Target, a sensor domain-containing protein from Herbidospora: MRVGLKMRVVTVPVLAVALAGCSDAGGVDRPGTVRAEISSAIYAPIAQQRVDAAPLTEQEVFPAPALGVMKKESVTLSADCAVAVSADVDGCSQVVRGLFRGPELVGQVAVFNLGDVAQADALVHRFKEELFLTPLASERAGTAMVRAMGHFVSVSWVSAEGDARPDLAEPLAALDLASRFVQARILAL

Starting design, a 63-residue minibinder: MTKAELIAYTKRIALIYKKAKGTLADDDRSALAMWLYDVLRNQGHDVDYDEIFEIFSYYLDKN

Backbone model:
């Protein structure tokens, strides 16, 4: 009498849990190099948004069709700063983002409007350590500059497009010129 | 830009920083004087950096 003996095989399906992280040491959600600067005393007059309360506009941040070799392709303005970083940004009321392209180069500039310098400096620390901009196009790896300027933060990010190995330093410095609008705000107080 | 206009402009900026911060270290004054120099030169004004720095520092330090 063997007929009644059934092995109860609990079939545990092997979960094809995705292989989190096989990855890649090189697969980069962020630039390979991030330079970060908290706000200096030069920006003290605009340490509080309430002293410099005018909202950002696309034209103010990106008035020119190019920054050096980097040509402006598109600009957006959002009241939801999470669109730029896929995370909440404390005290952020606006982000202005520009997509730029040059010879074998892609880049992004983002300017964040925060409530005060403490929130701006905190965001700079997050960009250095744990957080970065979402790409607008093919941005990956490359180099970035992150600066707090009173209640503002600017992020400039440049990377090579395709297999090219262009110089990134000069294009990055050129993208950082988008932060010049802050100078005009201080001088107009 | 006349000398009187330069003095009035630079004084106004110095008083903004005095209100916001009280004073500034020399390195910060130099950076600000260069900012003002560059702004005025880009607007087509023939200005002197050292004069801007001196006017800015005078009104920043004045009680």
């Amino acid at each position: 009498m063997r007929v009644g003996l059934k092995m109860r095989v609990v079939t545990v399906p092997v979960l094809a849990v995705a292989l989190a992280g096989c990855s890649d040491a090189g697969g980069v959600d962020r630039p390979g190099t991030v330079r970060a600067e908290i706000s200096s005393a030069i920006y003290a007059p605009i340490a509080q948004q309430r002293v410099d309360a005018a909202p950002l506009t696309e034209q103010e941040v990106f008035p020119a069709p190019a920054l050096g070799v980097m040509k402006k392709e598109s600009v957006t303005l959002s009241a939801d700063c999470a669109v730029a970083v896929s995370a909440d940004v404390d005290g952020c009321s606006q982000v202005v983002r520009g997509l730029f392209r040059g010879p074998e180069l892609v880049g992004q500039v983002a300017v964040f409007n925060l409530g005060d310098v403490a929130q701006a400096d905190a965001l700079v620390h997050r960009f250095k350590e744990e957080l970065f901009l979402t790409p607008l196009a093919s941005e990956r790896a490359g180099t970035a500059m992150v600066r707090a300027m009173g209640h503002f933060v600017s992020v400039s990010w440049v990377s090579a497009e395709g297999d090219a190995r262009p110089d990134l330093a000069e294009p990055l410095a050129a993208l950082d010129l988008a932060s010049r609008f802050v100078q005009a705000r201080i001088l107009a107080l | 830009m006349t000398k009187a206009e330069l003095i009035a402009y630079t004084k106004r900026i110095a008083l903004i920083y005095k209100k916001a911060k009280g004073t500034l270290a020399d390195d910060d004054r130099s950076a600000l004087a260069m900012w003002l120099y560059d702004v005025l030169r880009n607007q087509g004004h023939d200005v002197d950096y050292d004069e801007i720095f001196e006017i800015f520092s005078y009104y920043l330090d004045k009680n």

The site is largely nonpolar and joins two mostly helical stretches of the target, Ala41 to Pro45 and Gln183 to Leu189. The binder meets it with helices 1 and 2. Its Arg12 hydrogen-bonds to the target backbone at Leu187 and Leu189, and its Tyr17 does so at Ile42.

The structures, and whether each swap strengthens or weakens binding, are computed predictions that no measurement has confirmed. Each step is compared with the reference, meaning the best design so far.

What happens with leucine in place of Tyr9, in the binder's helix 1?

Prediction: The swap is predicted to be harmful and is dropped. Tyr9 only grazes target Leu187, and the variant cannot be placed reliably on the target. So light a contact does not explain the loss.

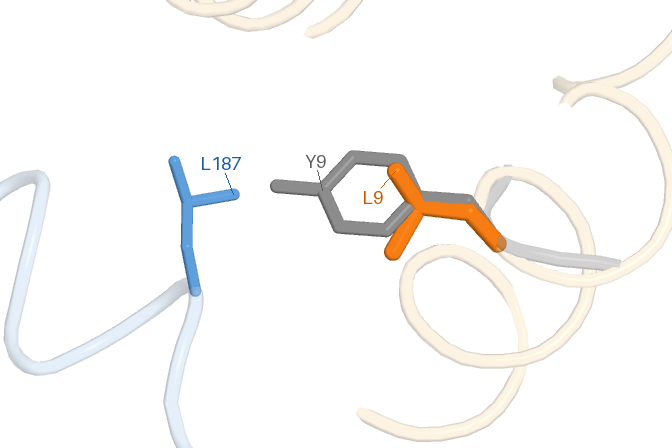
Leucine in place of Tyr9 near target Leu187, overlaid on the reference pose, with the old side chain gray, the new one orange and the target blue. These views use one predicted model apiece and draw its polar contacts as dashes; only those that persist from model to model count as bonds in the text.

How does alanine in place of Ile16, further along helix 1, fare?

Prediction: It is predicted to be very harmful, so Ile16 stays. The isoleucine rests against target Pro45 and Leu189, bridging the two stretches of the site. Alanine's single methyl group probably cannot span them, and no dependable bound arrangement emerges.

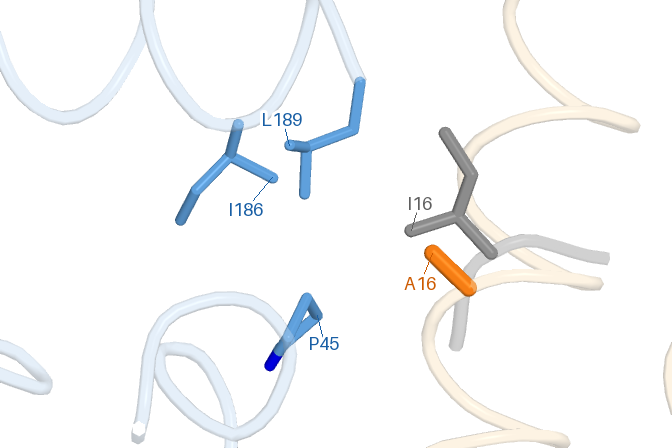
Alanine in place of Ile16, with target Pro45, Ile186 and Leu189.

What about valine in place of Tyr17 in helix 1, together with methionine in place of Ala31 in helix 2?

Prediction: The pair is predicted to be very harmful, and neither swap is kept. Besides making its hydrogen bond, Tyr17 lies against target Ile42, Pro45 and Ile186, whereas Ala31 just brushes Ile42. The variant's position is uncertain. Valine lacks both the ring and the hydroxyl, a plausible cause, but the methionine may share the blame.

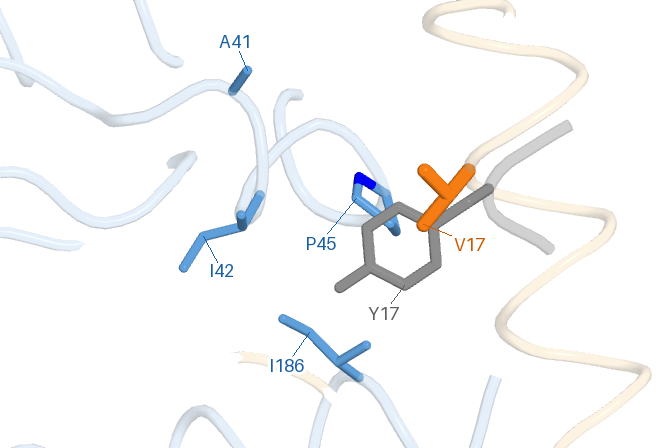
Valine in place of Tyr17, with target Ala41, Ile42, Pro45 and Ile186.

Does isoleucine in place of Leu36, in the binder's helix 2, change anything?

Prediction: This step is predicted to be helpful, and the variant becomes the reference. Both side chains make only marginal contact with target Leu187, so the contacts do not account for the gain. Moving the branch point nearer the backbone may adjust how the binder's helices fit together.

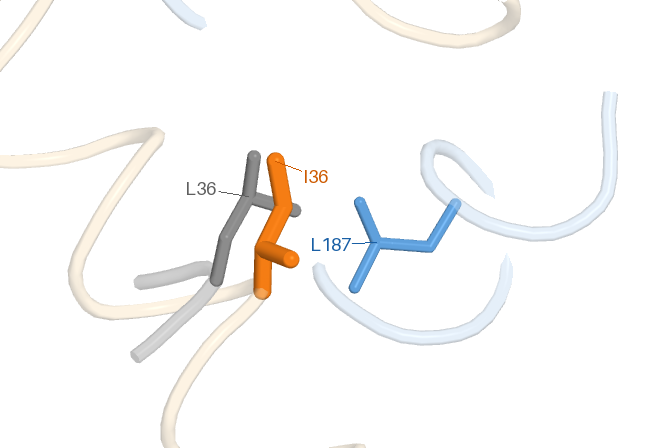
Isoleucine in place of Leu36, beside target Leu187.

What follows from isoleucine in place of its neighbor Trp35?

Prediction: The change is predicted to be very harmful, and tryptophan remains. Its broad double ring covers target Ile42, Tyr43, Gln183 and Ile186, reaching both parts of the site. Isoleucine yields no trustworthy model of the complex, which suggests that a nonpolar side chain also needs breadth here.

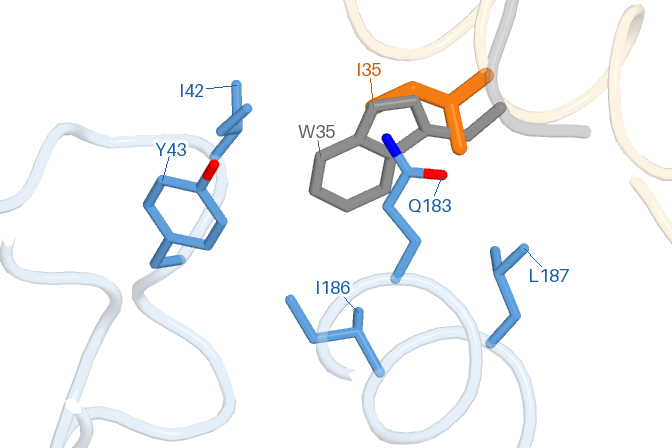
Isoleucine in place of Trp35, with target Ile42, Tyr43, Gln183, Ile186 and Leu187.

How does the binder respond to glycine in place of Leu32, in helix 2?

Prediction: Glycine is predicted to be very harmful and is set aside. Leu32 leans on target Ile42, and without it the binding geometry is unresolved. Glycine removes the side chain and also tends to loosen helices, so either effect could contribute.

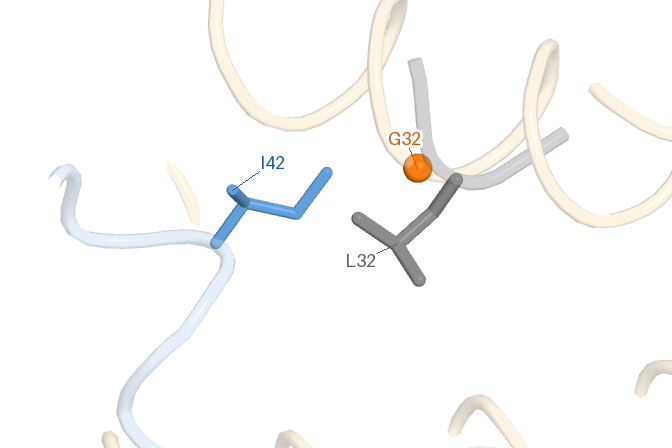
Glycine in place of Leu32, beside target Ile42.

What does tryptophan in place of Tyr17 do in helix 1?

Prediction: It is predicted to be very harmful, so the reference keeps tyrosine. Tryptophan retains the hydrogen bond to the backbone of target Ile42 and the packing with Ile42, Pro45 and Ile186, and it also reaches Leu187. Meanwhile, binder Lys21 loses touch with target Ala44. The larger ring may shift the helix, though the contacts alone hardly explain so large a loss. An added contact need not mean a better fit.

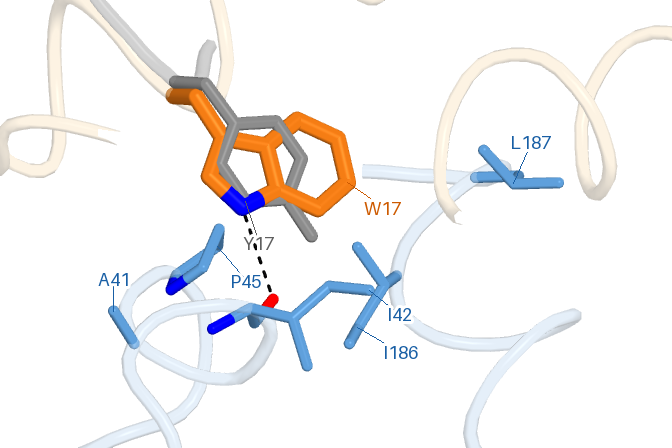
Tryptophan in place of Tyr17, with target Ala41, Ile42, Pro45, Ile186 and Leu187.

What is the effect of phenylalanine in place of Lys21, late in helix 1?

Prediction: This swap is predicted to be very harmful and is discarded. In the reference, Lys21 lies against target Ala44, while the variant has no well-defined placement. A rigid ring may be harder to accommodate here than a flexible chain.

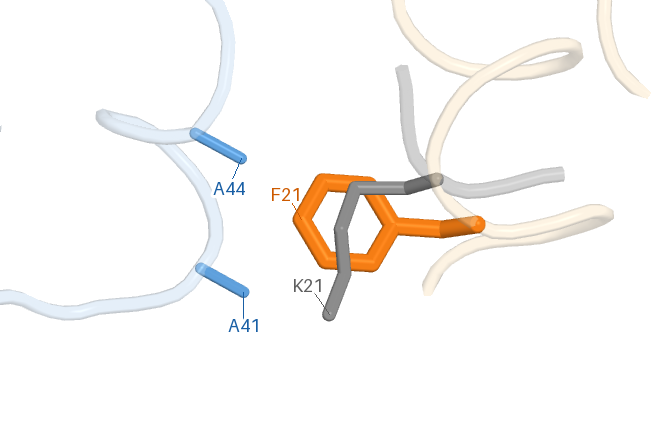
Phenylalanine in place of Lys21, with target Ala41 and Ala44.

What is the effect of alanine in place of Lys21?

Prediction: Alanine is predicted to be very helpful, and it joins Ile36 in the reference. Where lysine presses against target Ala44, alanine only skims Ala41 and Ala44. Taken with the phenylalanine result, this suggests that there is little room for bulk. Removing a charge beside a nonpolar surface may also help.

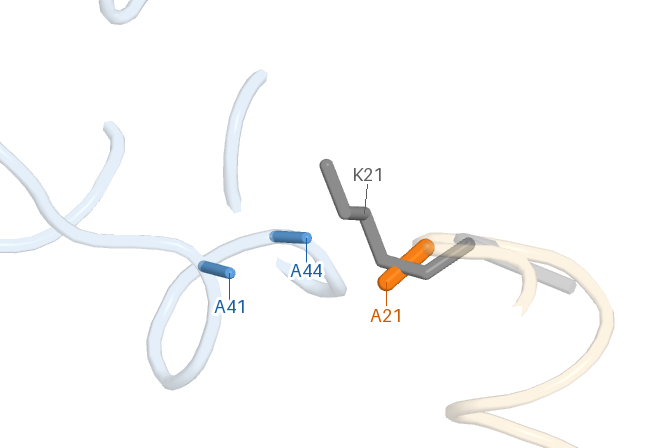
Alanine in place of Lys21, with target Ala41 and Ala44.

How does phenylalanine in place of Tyr9, back in helix 1, compare?

Prediction: Losing the hydroxyl is predicted to be harmful, and Tyr9 is retained. Either ring makes only glancing contact with target Leu187. Since leucine also falls short, the hydroxyl may have a role, perhaps within the binder, that the interface contacts do not reveal.

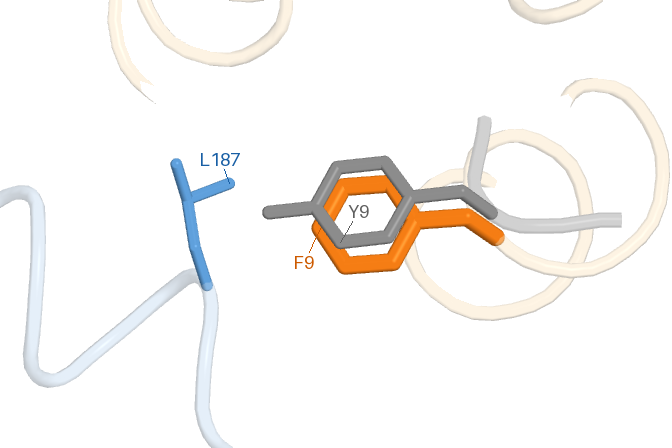
Phenylalanine in place of Tyr9, beside target Leu187.

What comes of leucine in place of Ile16, in the same helix?

Prediction: The swap is predicted to be harmless, but it brings no clear gain and the reference is unchanged. Leucine meets target Pro45 and Leu189 just as isoleucine does. Set beside the alanine result, this implies that nonpolar bulk matters more here than the exact branching.

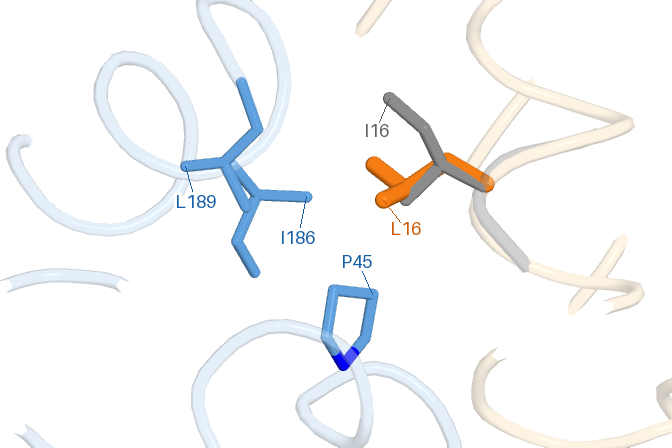
Leucine in place of Ile16, with target Pro45, Ile186 and Leu189.

What about arginine in place of Leu24, in the loop between the binder's first two helices?

Prediction: Arginine is predicted to be very harmful, so leucine stays. Leu24 sits against target Ala41 in the reference, and the variant cannot be positioned with confidence. Alanine's methyl group offers a positive charge nothing to pair with, which may be why leucine suits this spot better.

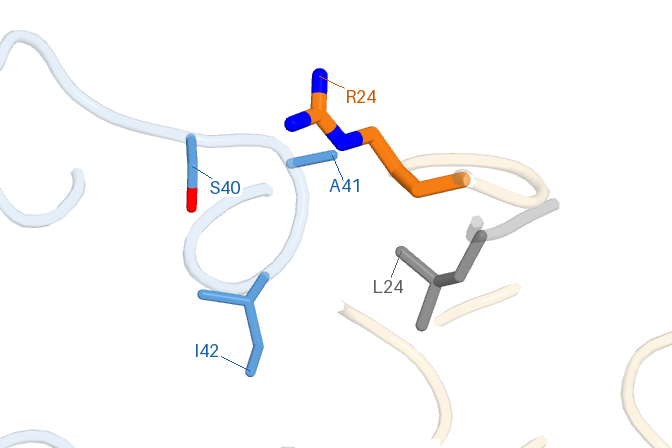
Arginine in place of Leu24, overlaid on the reference pose, with target Ser40, Ala41 and Ile42.

How do glycine in place of Ala20 in helix 1 and methionine in place of Leu24 in the loop fare together?

Prediction: Together they are predicted to be very harmful, and both are dropped. Ala20 nestles against target Ala44 and Pro45, and Leu24 against Ala41, but the variant gives no reliable complex. Glycine may leave a gap or weaken the helix, and the more flexible methionine may fit less snugly. This step cannot separate the two.

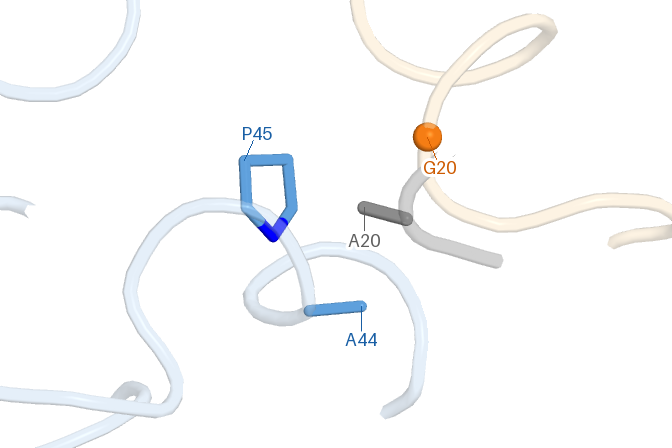
Glycine in place of Ala20, with target Ala44 and Pro45.

What does leucine in place of Ala20 do by itself?

Prediction: It is predicted to be very harmful, and Ala20 remains. Leucine keeps the contact with target Pro45 but loses Ala44. A salt bridge appears between binder Asp38 and target Arg180, yet does not make up the difference. The larger side chain probably nudges the binder out of a close fit that suits a methyl group.

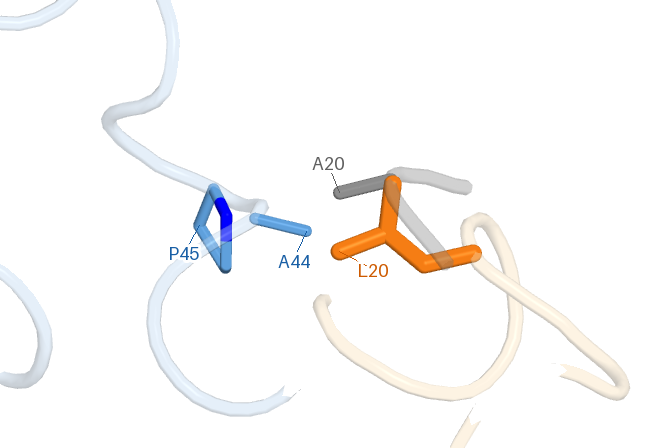
Leucine in place of Ala20, with target Ala44 and Pro45.

What happens with valine in place of Leu32 and alanine in place of Val39, both in the binder's helix 2?

Prediction: The combination is predicted to be helpful and becomes the reference. Val32 preserves the packing against target Ile42, while position 39 goes from resting on target Leu187 to scarcely reaching it. Given the glycine result, position 32 appears to tolerate a shorter side chain provided it still meets Ile42. Neither swap is tried alone, so neither can take the credit.

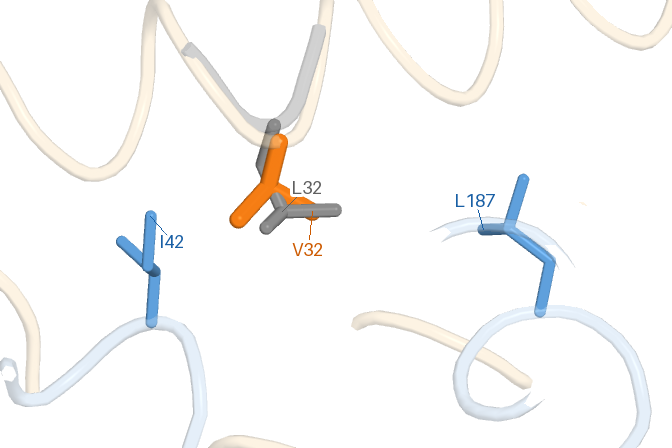
Valine in place of Leu32, with target Ile42 and Leu187.

The best design overall carries Ala21, Val32, Ile36 and Ala39, and is predicted to be far better than the start: MTKAELIAYTKRIALIYKKAAGTLADDDRSAVAMWIYDALRNQGHDVDYDEIFEIFSYYLDKN

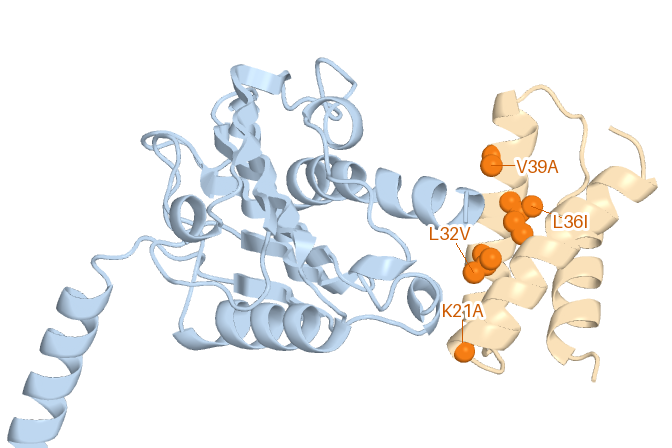
The final complex, with the target pale blue, the binder pale orange and the side chains that differ from the start as orange spheres.

For this target, the predictions favor a close-fitting nonpolar face that spans both stretches of the site. At its center, the binder needs the broad ring of Trp35 and an isoleucine or leucine at position 16. Tyr17 combines packing with a hydrogen bond to the target backbone and is much preferred to tryptophan. Arg12 adds backbone hydrogen bonds and Ile13 covers target Leu187, although no step tests either.

Near target Ala41 to Pro45, the predictions favor alanine at binder positions 20 and 21, leucine at 24 and a modest aliphatic side chain at 32, where valine does well in combination with Ala39. Tyr9 and Ile36 are preferred despite little contact with the target. The choices to avoid are bulk at 20 or 21, arginine at 24, glycine at 32, and cutting back the side chains at 16 and 35.